# Side-chain swaps in a nanobody against a SAP domain-containing protein

The target is a SAP domain-containing protein from a Euryarchaeota archaeon.

Target sequence: MSLASLLETHVKKDDLLKVNKGLGIQARGTKAELTKALLAVTDSSPTRTLTLFNKEVLQQICRKIGSSPTGTKEQLIKRIYSKELRPRK

Starting nanobody, numbered sequentially along the chain: QVQLVESGGGLVQAGGSLRLSCAASGSTSSIEFMGWYRQAPGKQRELVAAIFFDDTKKYADSVKGRFTLSRDNAKNTVYLQMNSLKPEDTAVYYCNVKTDTAYWGQGTQVTVSS

Folding the sequences together gives this model.
């Protein structure tokens, strides 16, 4: 799935607001608007974008996609990328 | 916890240069993003330049080609070299550092006179 779709589907609006507020970018509006603003800053990079969320949010994403929520932040990001974001051959 | 020390602001004539510094100290091993924002009177804060954990840099369109961001990882310091300054660059410049929490500097004034 796309990175935008992952964030809109599996990340709470409040967690998107918190990230955008912490970056000093648009921190109000719909999840789609918040996601668009965030991806503009990170150039839609999965790793740059996912790194900006705290570990607890990444653990929630892992649970929702059926992946292990254990391990380091880096490990959680790799699982999310591999499971949902890596282009299929 | 992260502490930020900003420096390098001031008054300069149009066409001149300034170099801003932002040094991060404390629990710096998890820094994911370091950047500069600016806010002019009556305007919203805007991203000027940022560097991510993978050394990828992002610049606002209005500063591309004039501003250069660099990082000294040994010192956890980011520098903003600002060349060819214009009166519209006048603003308070804020350093931002992101770990699991966002940290903001107090801001440094940059004033570009014509």
């Amino acid at each position: 799935m796309s990175l935008a779709s992952l964030l809109e589907t599996h990340v709470k609006k409040d967690d998107l607001l918190k990230v955008n507020k912490g970056l000093g970018i648009q921190a109000r509006g719909t999840k789609a608007e918040l996601t668009k603003a965030l991806l503009a800053v990170t150039d839609s990079s999965p790793t740059r974008t996912l790194t900006l969320f705290n570990k607890e949010v990444l653990q929630q994403i892992c649970r929702k996609i059926g992946s292990s929520p254990t391990g380091t932040k880096e490990q959680l990001i790799k699982r999310i990328y591999s499971k949902e974001l890596r282009p299929r051959k | 916890q992260v502490q930020l020390v900003e420096s390098g602001g001031g008054l300069v004539q149009a066409g001149g240069s300034l170099r801003l510094s932002c040094a991060a100290s404390g629990s710096t091993s998890s820094i994911e993003f370091m950047g500069w924002y600016r806010q002019a009177p009556g305007k919203q804060r805007e991203l000027v330049a940022a560097i991510f954990f993978d050394d990828t840099k992002k610049y606002a369109d209005s500063v591309k080609g004039r501003f250069t961001l660099s990082r000294d990882n040994a010192k956890n310091t980011v520098y903003l070299q600002m060349n060819s300054l214009k009166p519209e660059d006048t603003a308070v410049y804020y350093c931002n550092v992101k770990t699991d929490t966002a940290y903001w500097g107090q801001g440094t004034q940059v004033t570009v006179s014509s």

Every structure and binding outcome here is a computed prediction, not a measurement.

## Step 1: E32->Y

Does E32->Y improve predicted binding over the reference, the best design so far?

Result: No, binding weakens. In CDR1, E32 touches target T51 and forms a salt bridge with target K73. The tyrosine variant cannot be placed reliably, perhaps because a rigid ring fits poorly here.

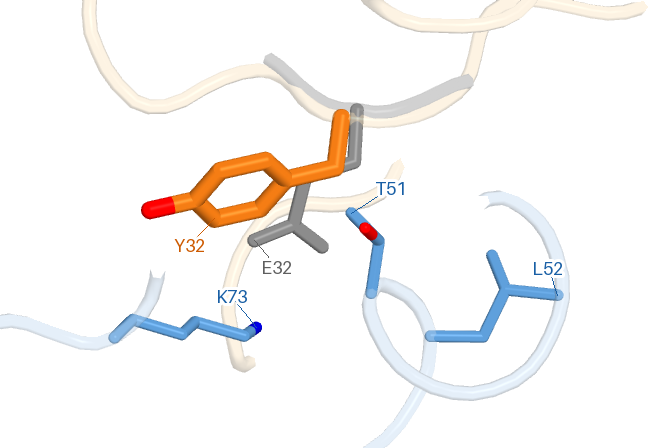
E32->Y near target T51, L52 and K73, with the old side chain gray, the new one orange and the target's residues blue. Here and below, any dashes link polar atoms that lie close in one sampled model; the text goes by what most predictions agree on, which may be fewer bonds.

## Step 2: F52->V

How should F52->V rank against the reference in predicted binding?

Result: Below it. This CDR2 ring rests against target V41, T42 and R48. Valine may be too short to span that surface, and its binding geometry is uncertain.

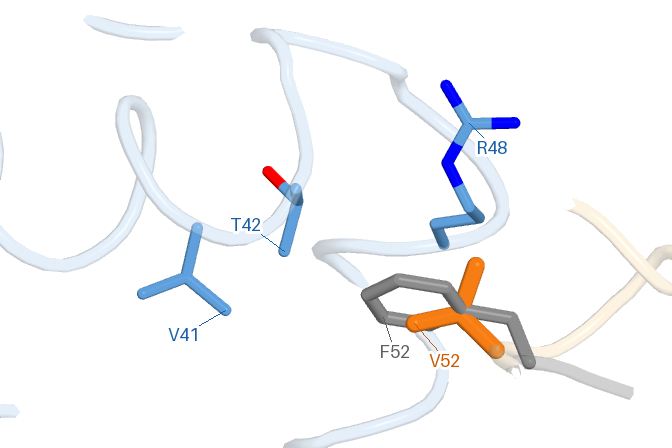
F52->V laid onto the earlier pose, near target V41, T42 and R48.

## Step 3: F52->D + D54->W + K58->H

Is F52->D + D54->W + K58->H a stronger predicted binder than the reference?

Result: No, weaker. These CDR2 swaps remove the F52 ring and the partners of two target charges: D54 pairs with R48, and K58 with D43. No dependable pose emerges, and the blame cannot be divided.

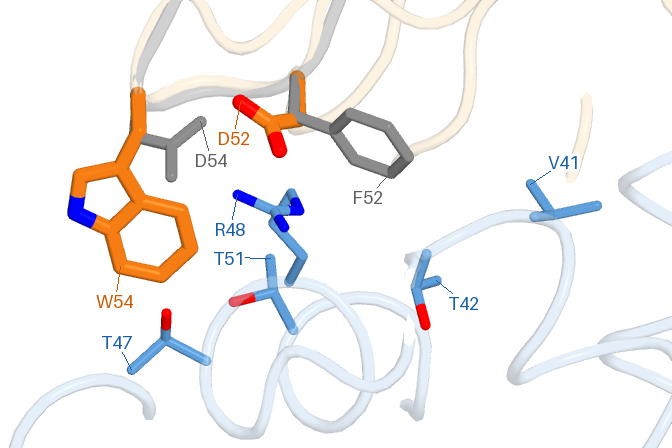
F52->D and D54->W laid onto the earlier pose, near target V41, T42 and R48.

## Step 4: F33->N + F53->V + D54->Y

What is the predicted verdict on F33->N + F53->V + D54->Y: help, hindrance or neither?

Result: A hindrance. In the reference, F33 meets target L23 and L52, while F53 covers target T47, R48 and T51. Losing both rings and the charge of D54 plausibly costs too much, and the variant's placement is unclear.

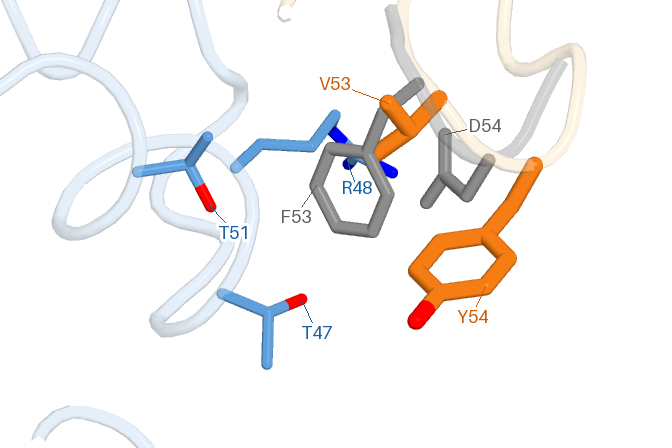
F53->V and D54->Y laid onto the earlier pose, near target T47, R48 and T51.

## Step 5: D54->W + K98->L + D100->A

Does D54->W + K98->L + D100->A weaken or strengthen the modelled grip?

Result: Neither, it is essentially unchanged. The salt bridges from D54 and D100 to target R48 and K73 disappear. In CDR3, leucine 98 trades a hydrogen bond to the target L52 backbone for contact with target G22, L23 and L52. Gains may offset losses, and the starting design remains the reference.

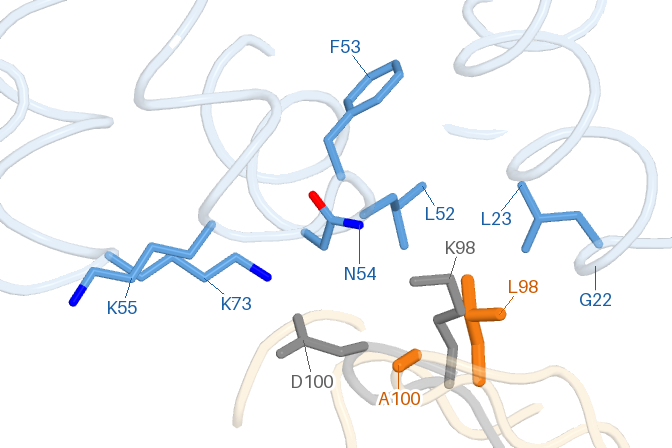
K98->L and D100->A near target G22, L23, L52 and K73.

## Step 6: T56->F

Does T56->F leave predicted binding unchanged?

Result: No, it rises greatly. In CDR2, threonine hydrogen-bonds to target R48, whereas phenylalanine lies against both R48 and D43 of the target. Its broad face, well suited to arginine, appears to outweigh losing that bond and the salt bridge from binder K58 to target D43. This becomes the reference.

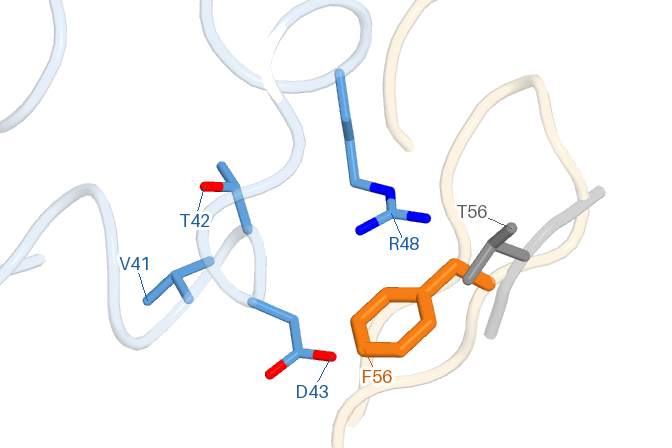
T56->F near target D43 and R48.

## Step 7: S30->G

Does S30->G bring stronger predicted binding?

Result: No, it roughly matches the reference. Neither residue keeps a lasting hold on the target from this CDR1 position, so serine stays.

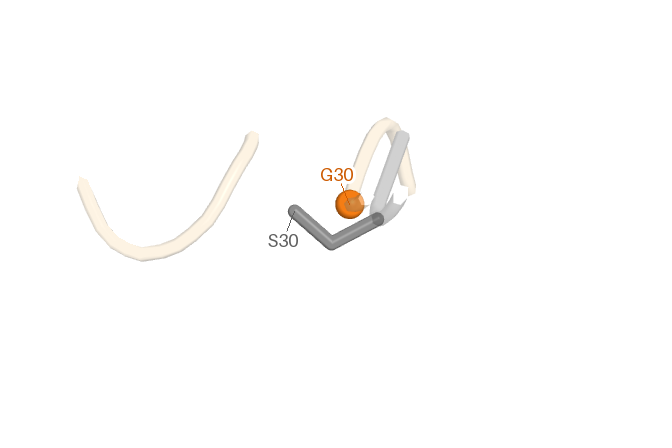
S30->G, with no target residue close enough to draw.

## Step 8: F33->W

Where should F33->W rank in predicted binding?

Result: Below the reference. Tryptophan keeps phenylalanine's contact with target L23 and also reaches target V41. The contacts do not explain the decline, but an extra one is evidently no guarantee of improvement.

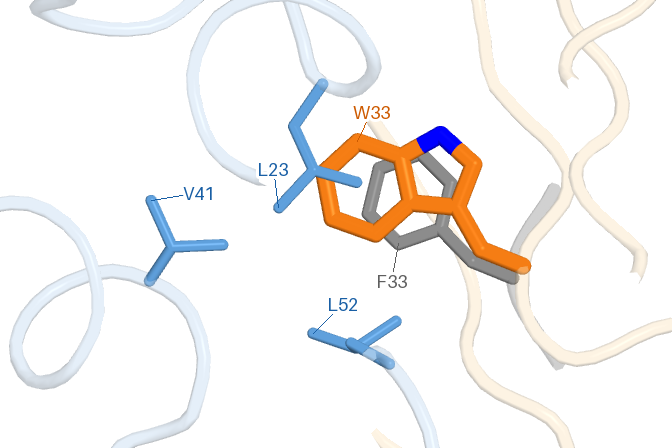
F33->W near target L23, V41 and L52.

## Step 9: F52->A

Is F52->A predicted to bind more strongly than the reference?

Result: No, far more weakly. Alanine removes the ring that meets target V41, T42 and R48, leaving no trustworthy pose. As with valine, a small side chain probably leaves this patch uncovered.

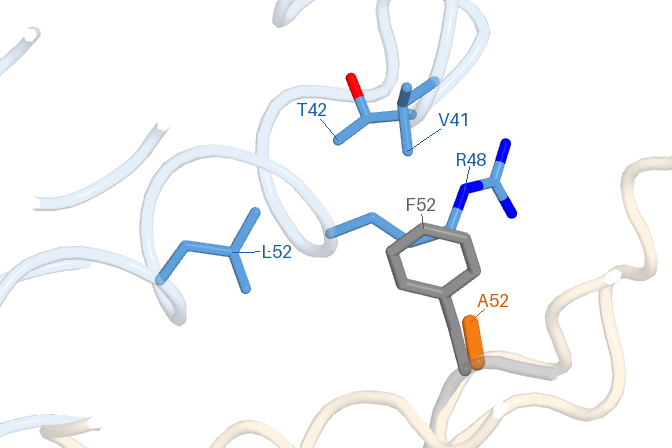
F52->A near target V41, T42, R48 and L52.

## Step 10: E32->L

Is E32->L expected to help, hinder or do neither?

Result: It helps. Leucine gives up the salt bridge to target K73 but keeps contact with target T51 and L52. A nonpolar side chain smaller than tyrosine seems to suit this surface better than a charge does. The swap joins the reference.

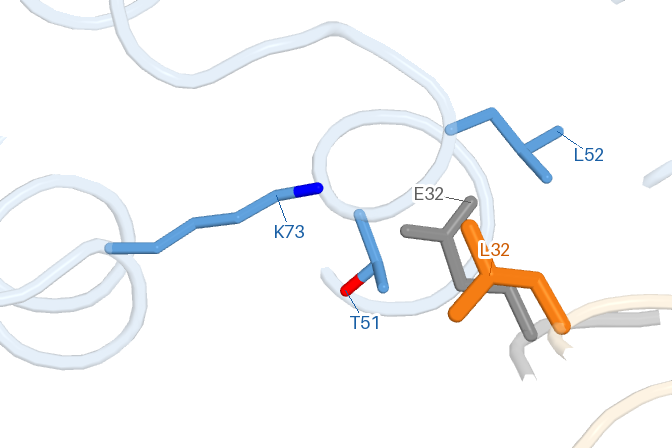
E32->L near target T51, L52 and K73.

## Step 11: F33->R

Does F33->R loosen or tighten the predicted grip?

Result: It loosens it greatly. A charged side chain replaces the ring against target L23, and the model finds no convincing arrangement. In this design, position 33 may face surroundings too nonpolar for arginine.

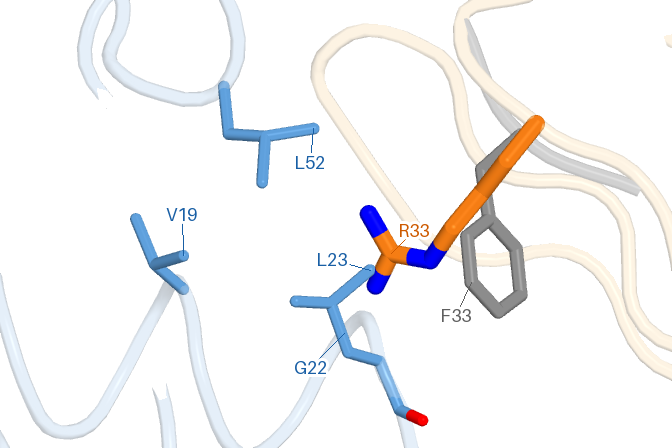
F33->R laid onto the earlier pose, near target L23 and L52.

## Step 12: K98->D

Does predicted binding stay the same with K98->D?

Result: No, it goes up. Lysine lies against target L23 and L52, whereas aspartate forms a salt bridge with target K73. The nanobody repositions: L32 moves to target K73 and E74, and F33 from target L23 to L52. The new charge pair probably stabilizes this arrangement, which becomes the reference.

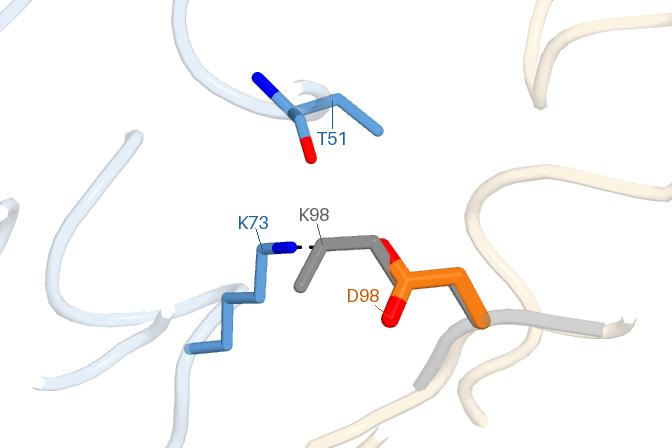
K98->D near target T51 and K73, with the old binder laid onto the new pose.

## Step 13: F33->G + F56->Y + D98->E

Does F33->G + F56->Y + D98->E strengthen modelled binding?

Result: No, it weakens sharply. Glycine removes the ring touching target L52, tyrosine adds a hydroxyl near target T42, D43 and R48, and glutamate lengthens the partner of target K73. The pose is unresolved, and no single swap can be blamed.

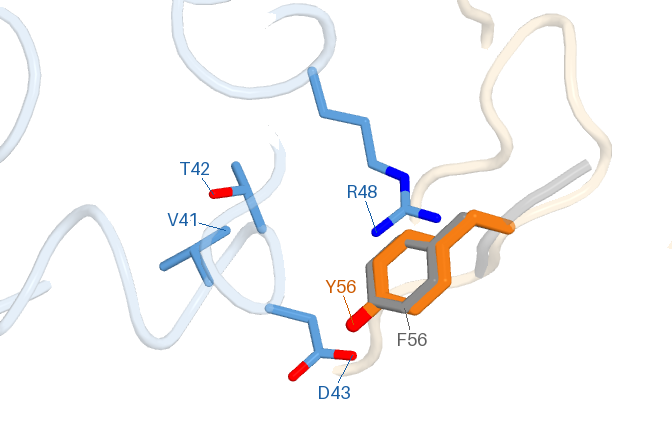
F56->Y laid onto the earlier pose, near target T42, D43 and R48.

## Step 14: D54->Y

How should D54->Y rank in predicted binding?

Result: Far below the reference. Tyrosine cannot replace aspartate's salt bridge to target R48, and no reliable pose is found. Tryptophan is tolerated here in step 5 alongside other swaps, so the bridge's importance may depend on the rest of the interface.

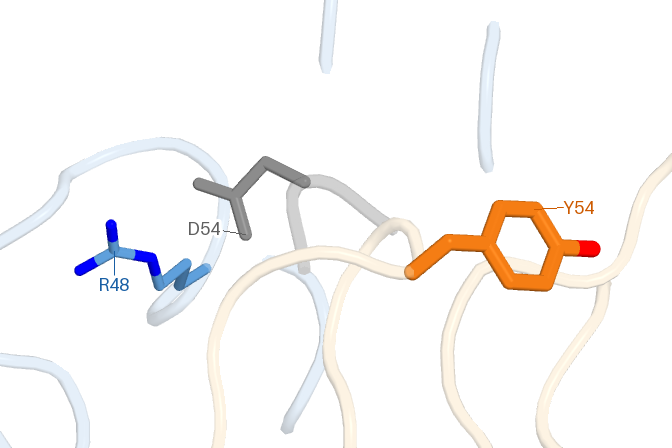
D54->Y laid onto the earlier pose, near target R48.

## Step 15: S30->T + F33->R + D55->G

Is S30->T + F33->R + D55->G the stronger predicted binder?

Result: Yes, and all three swaps enter the reference. Serine only grazes target E74, but threonine hydrogen-bonds to it. Arginine keeps the contact with target L52 and adds hydrogen bonds to target T51, including its backbone. Position 55 has no persistent contact before or after.

No swap can claim the credit alone. Still, the contrast with step 11 suggests that the repositioning after K98->D offers arginine polar partners it previously lacked.

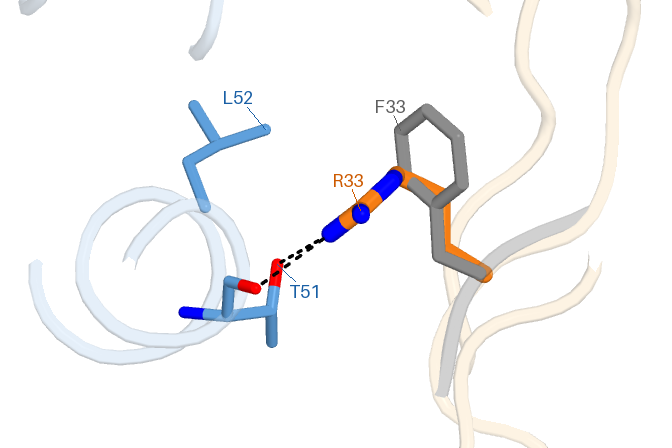
F33->R near target T51 and L52.

## Step 16: L32->N

What is the predicted verdict on L32->N?

Result: A major hindrance. Leucine nestles against target T51, K73 and E74, while the asparagine variant has no well-defined pose. The two are similar in size, so leucine's nonpolar character is probably what matters.

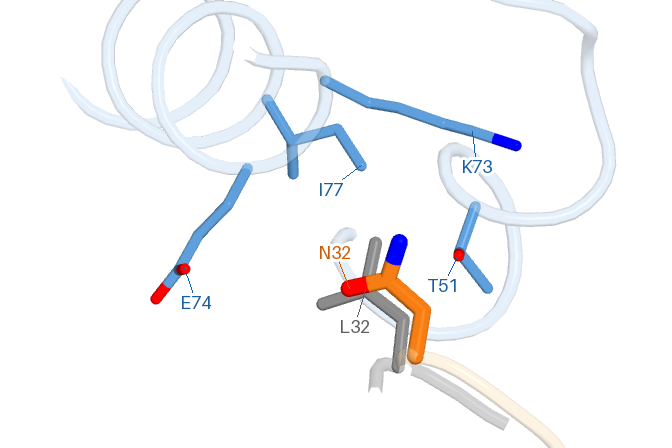
L32->N near target T51, K73 and E74.

## Step 17: D98->T

Does D98->T weaken or strengthen the expected grip?

Result: It weakens it greatly. Threonine abandons target K73, touching target L23 and hydrogen-bonding to the target G22 backbone. The nanobody moves, and T30 loses target E74. This supports the idea that D98 anchors the newer arrangement.

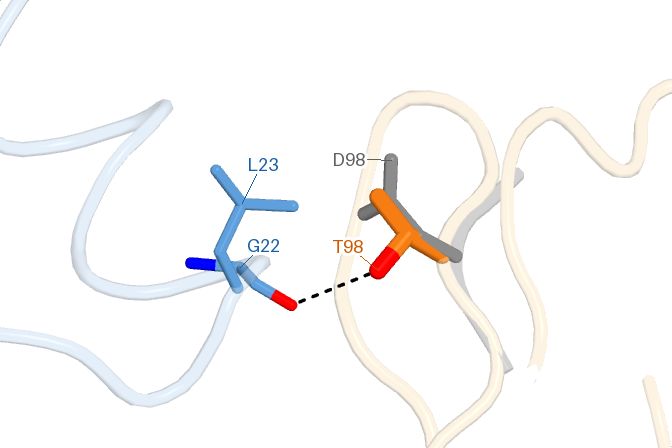
D98->T near target G22 and L23, with the old binder laid onto the new pose.

## Step 18: T30->S + D54->E + D98->F

Does T30->S + D54->E + D98->F leave predicted binding unchanged?

Result: No, it falls steeply. Glutamate preserves the salt bridge to target R48, but serine loses target E74, and phenylalanine leaves target K73 for G22, L23 and L52. The binder moves much as in step 17, which points to losing D98 without isolating it.

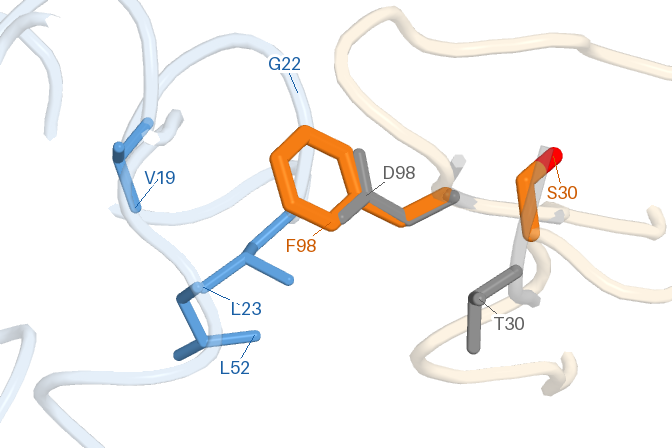
T30->S and D98->F near target G22, L23 and L52, with the old binder laid onto the new pose.

## What this target wants from a binder

The best design comes from step 15 and carries S30->T + E32->L + F33->R + D55->G + T56->F + K98->D. It has a confidently modelled interface and is predicted to bind far better than the start.

Final sequence: QVQLVESGGGLVQAGGSLRLSCAASGSTSTILRMGWYRQAPGKQRELVAAIFFDGFKKYADSVKGRFTLSRDNAKNTVYLQMNSLKPEDTAVYYCNVDTDTAYWGQGTQVTVSS

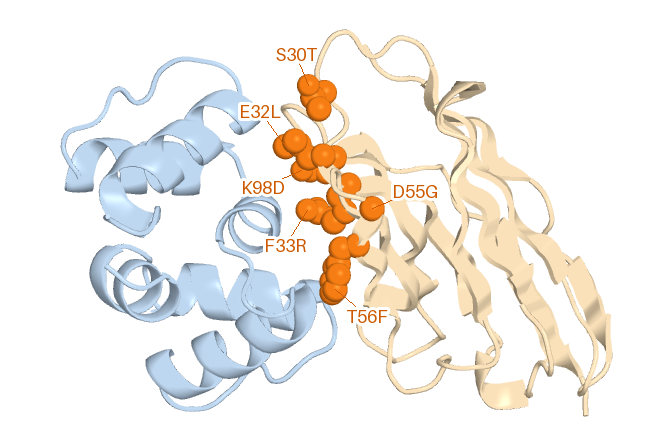
The final complex, with the target pale blue, the binder pale orange and the side chains that differ from the start as orange spheres.

The predictions favor aromatic rings around target R48, supplied by binder F52, F53 and F56, with acidic D54 pairing with its charge. The evidence from single swaps is clearest for F52 and F56.

Around target K73, they favor nonpolar leucine at binder position 32 and aspartate at 98, while binder D100 pairs with target K55. In this arrangement, binder T30 and R33 supply hydrogen bonds to target E74 and T51, though they succeed only as part of a group.

The predictions disfavor small residues at binder position 52, tyrosine or asparagine at 32, tyrosine at 54, and losing the acid at 98 once the pose relies on it. Position 33 calls for judgment in context, since arginine fares badly in one design and belongs to the best in another.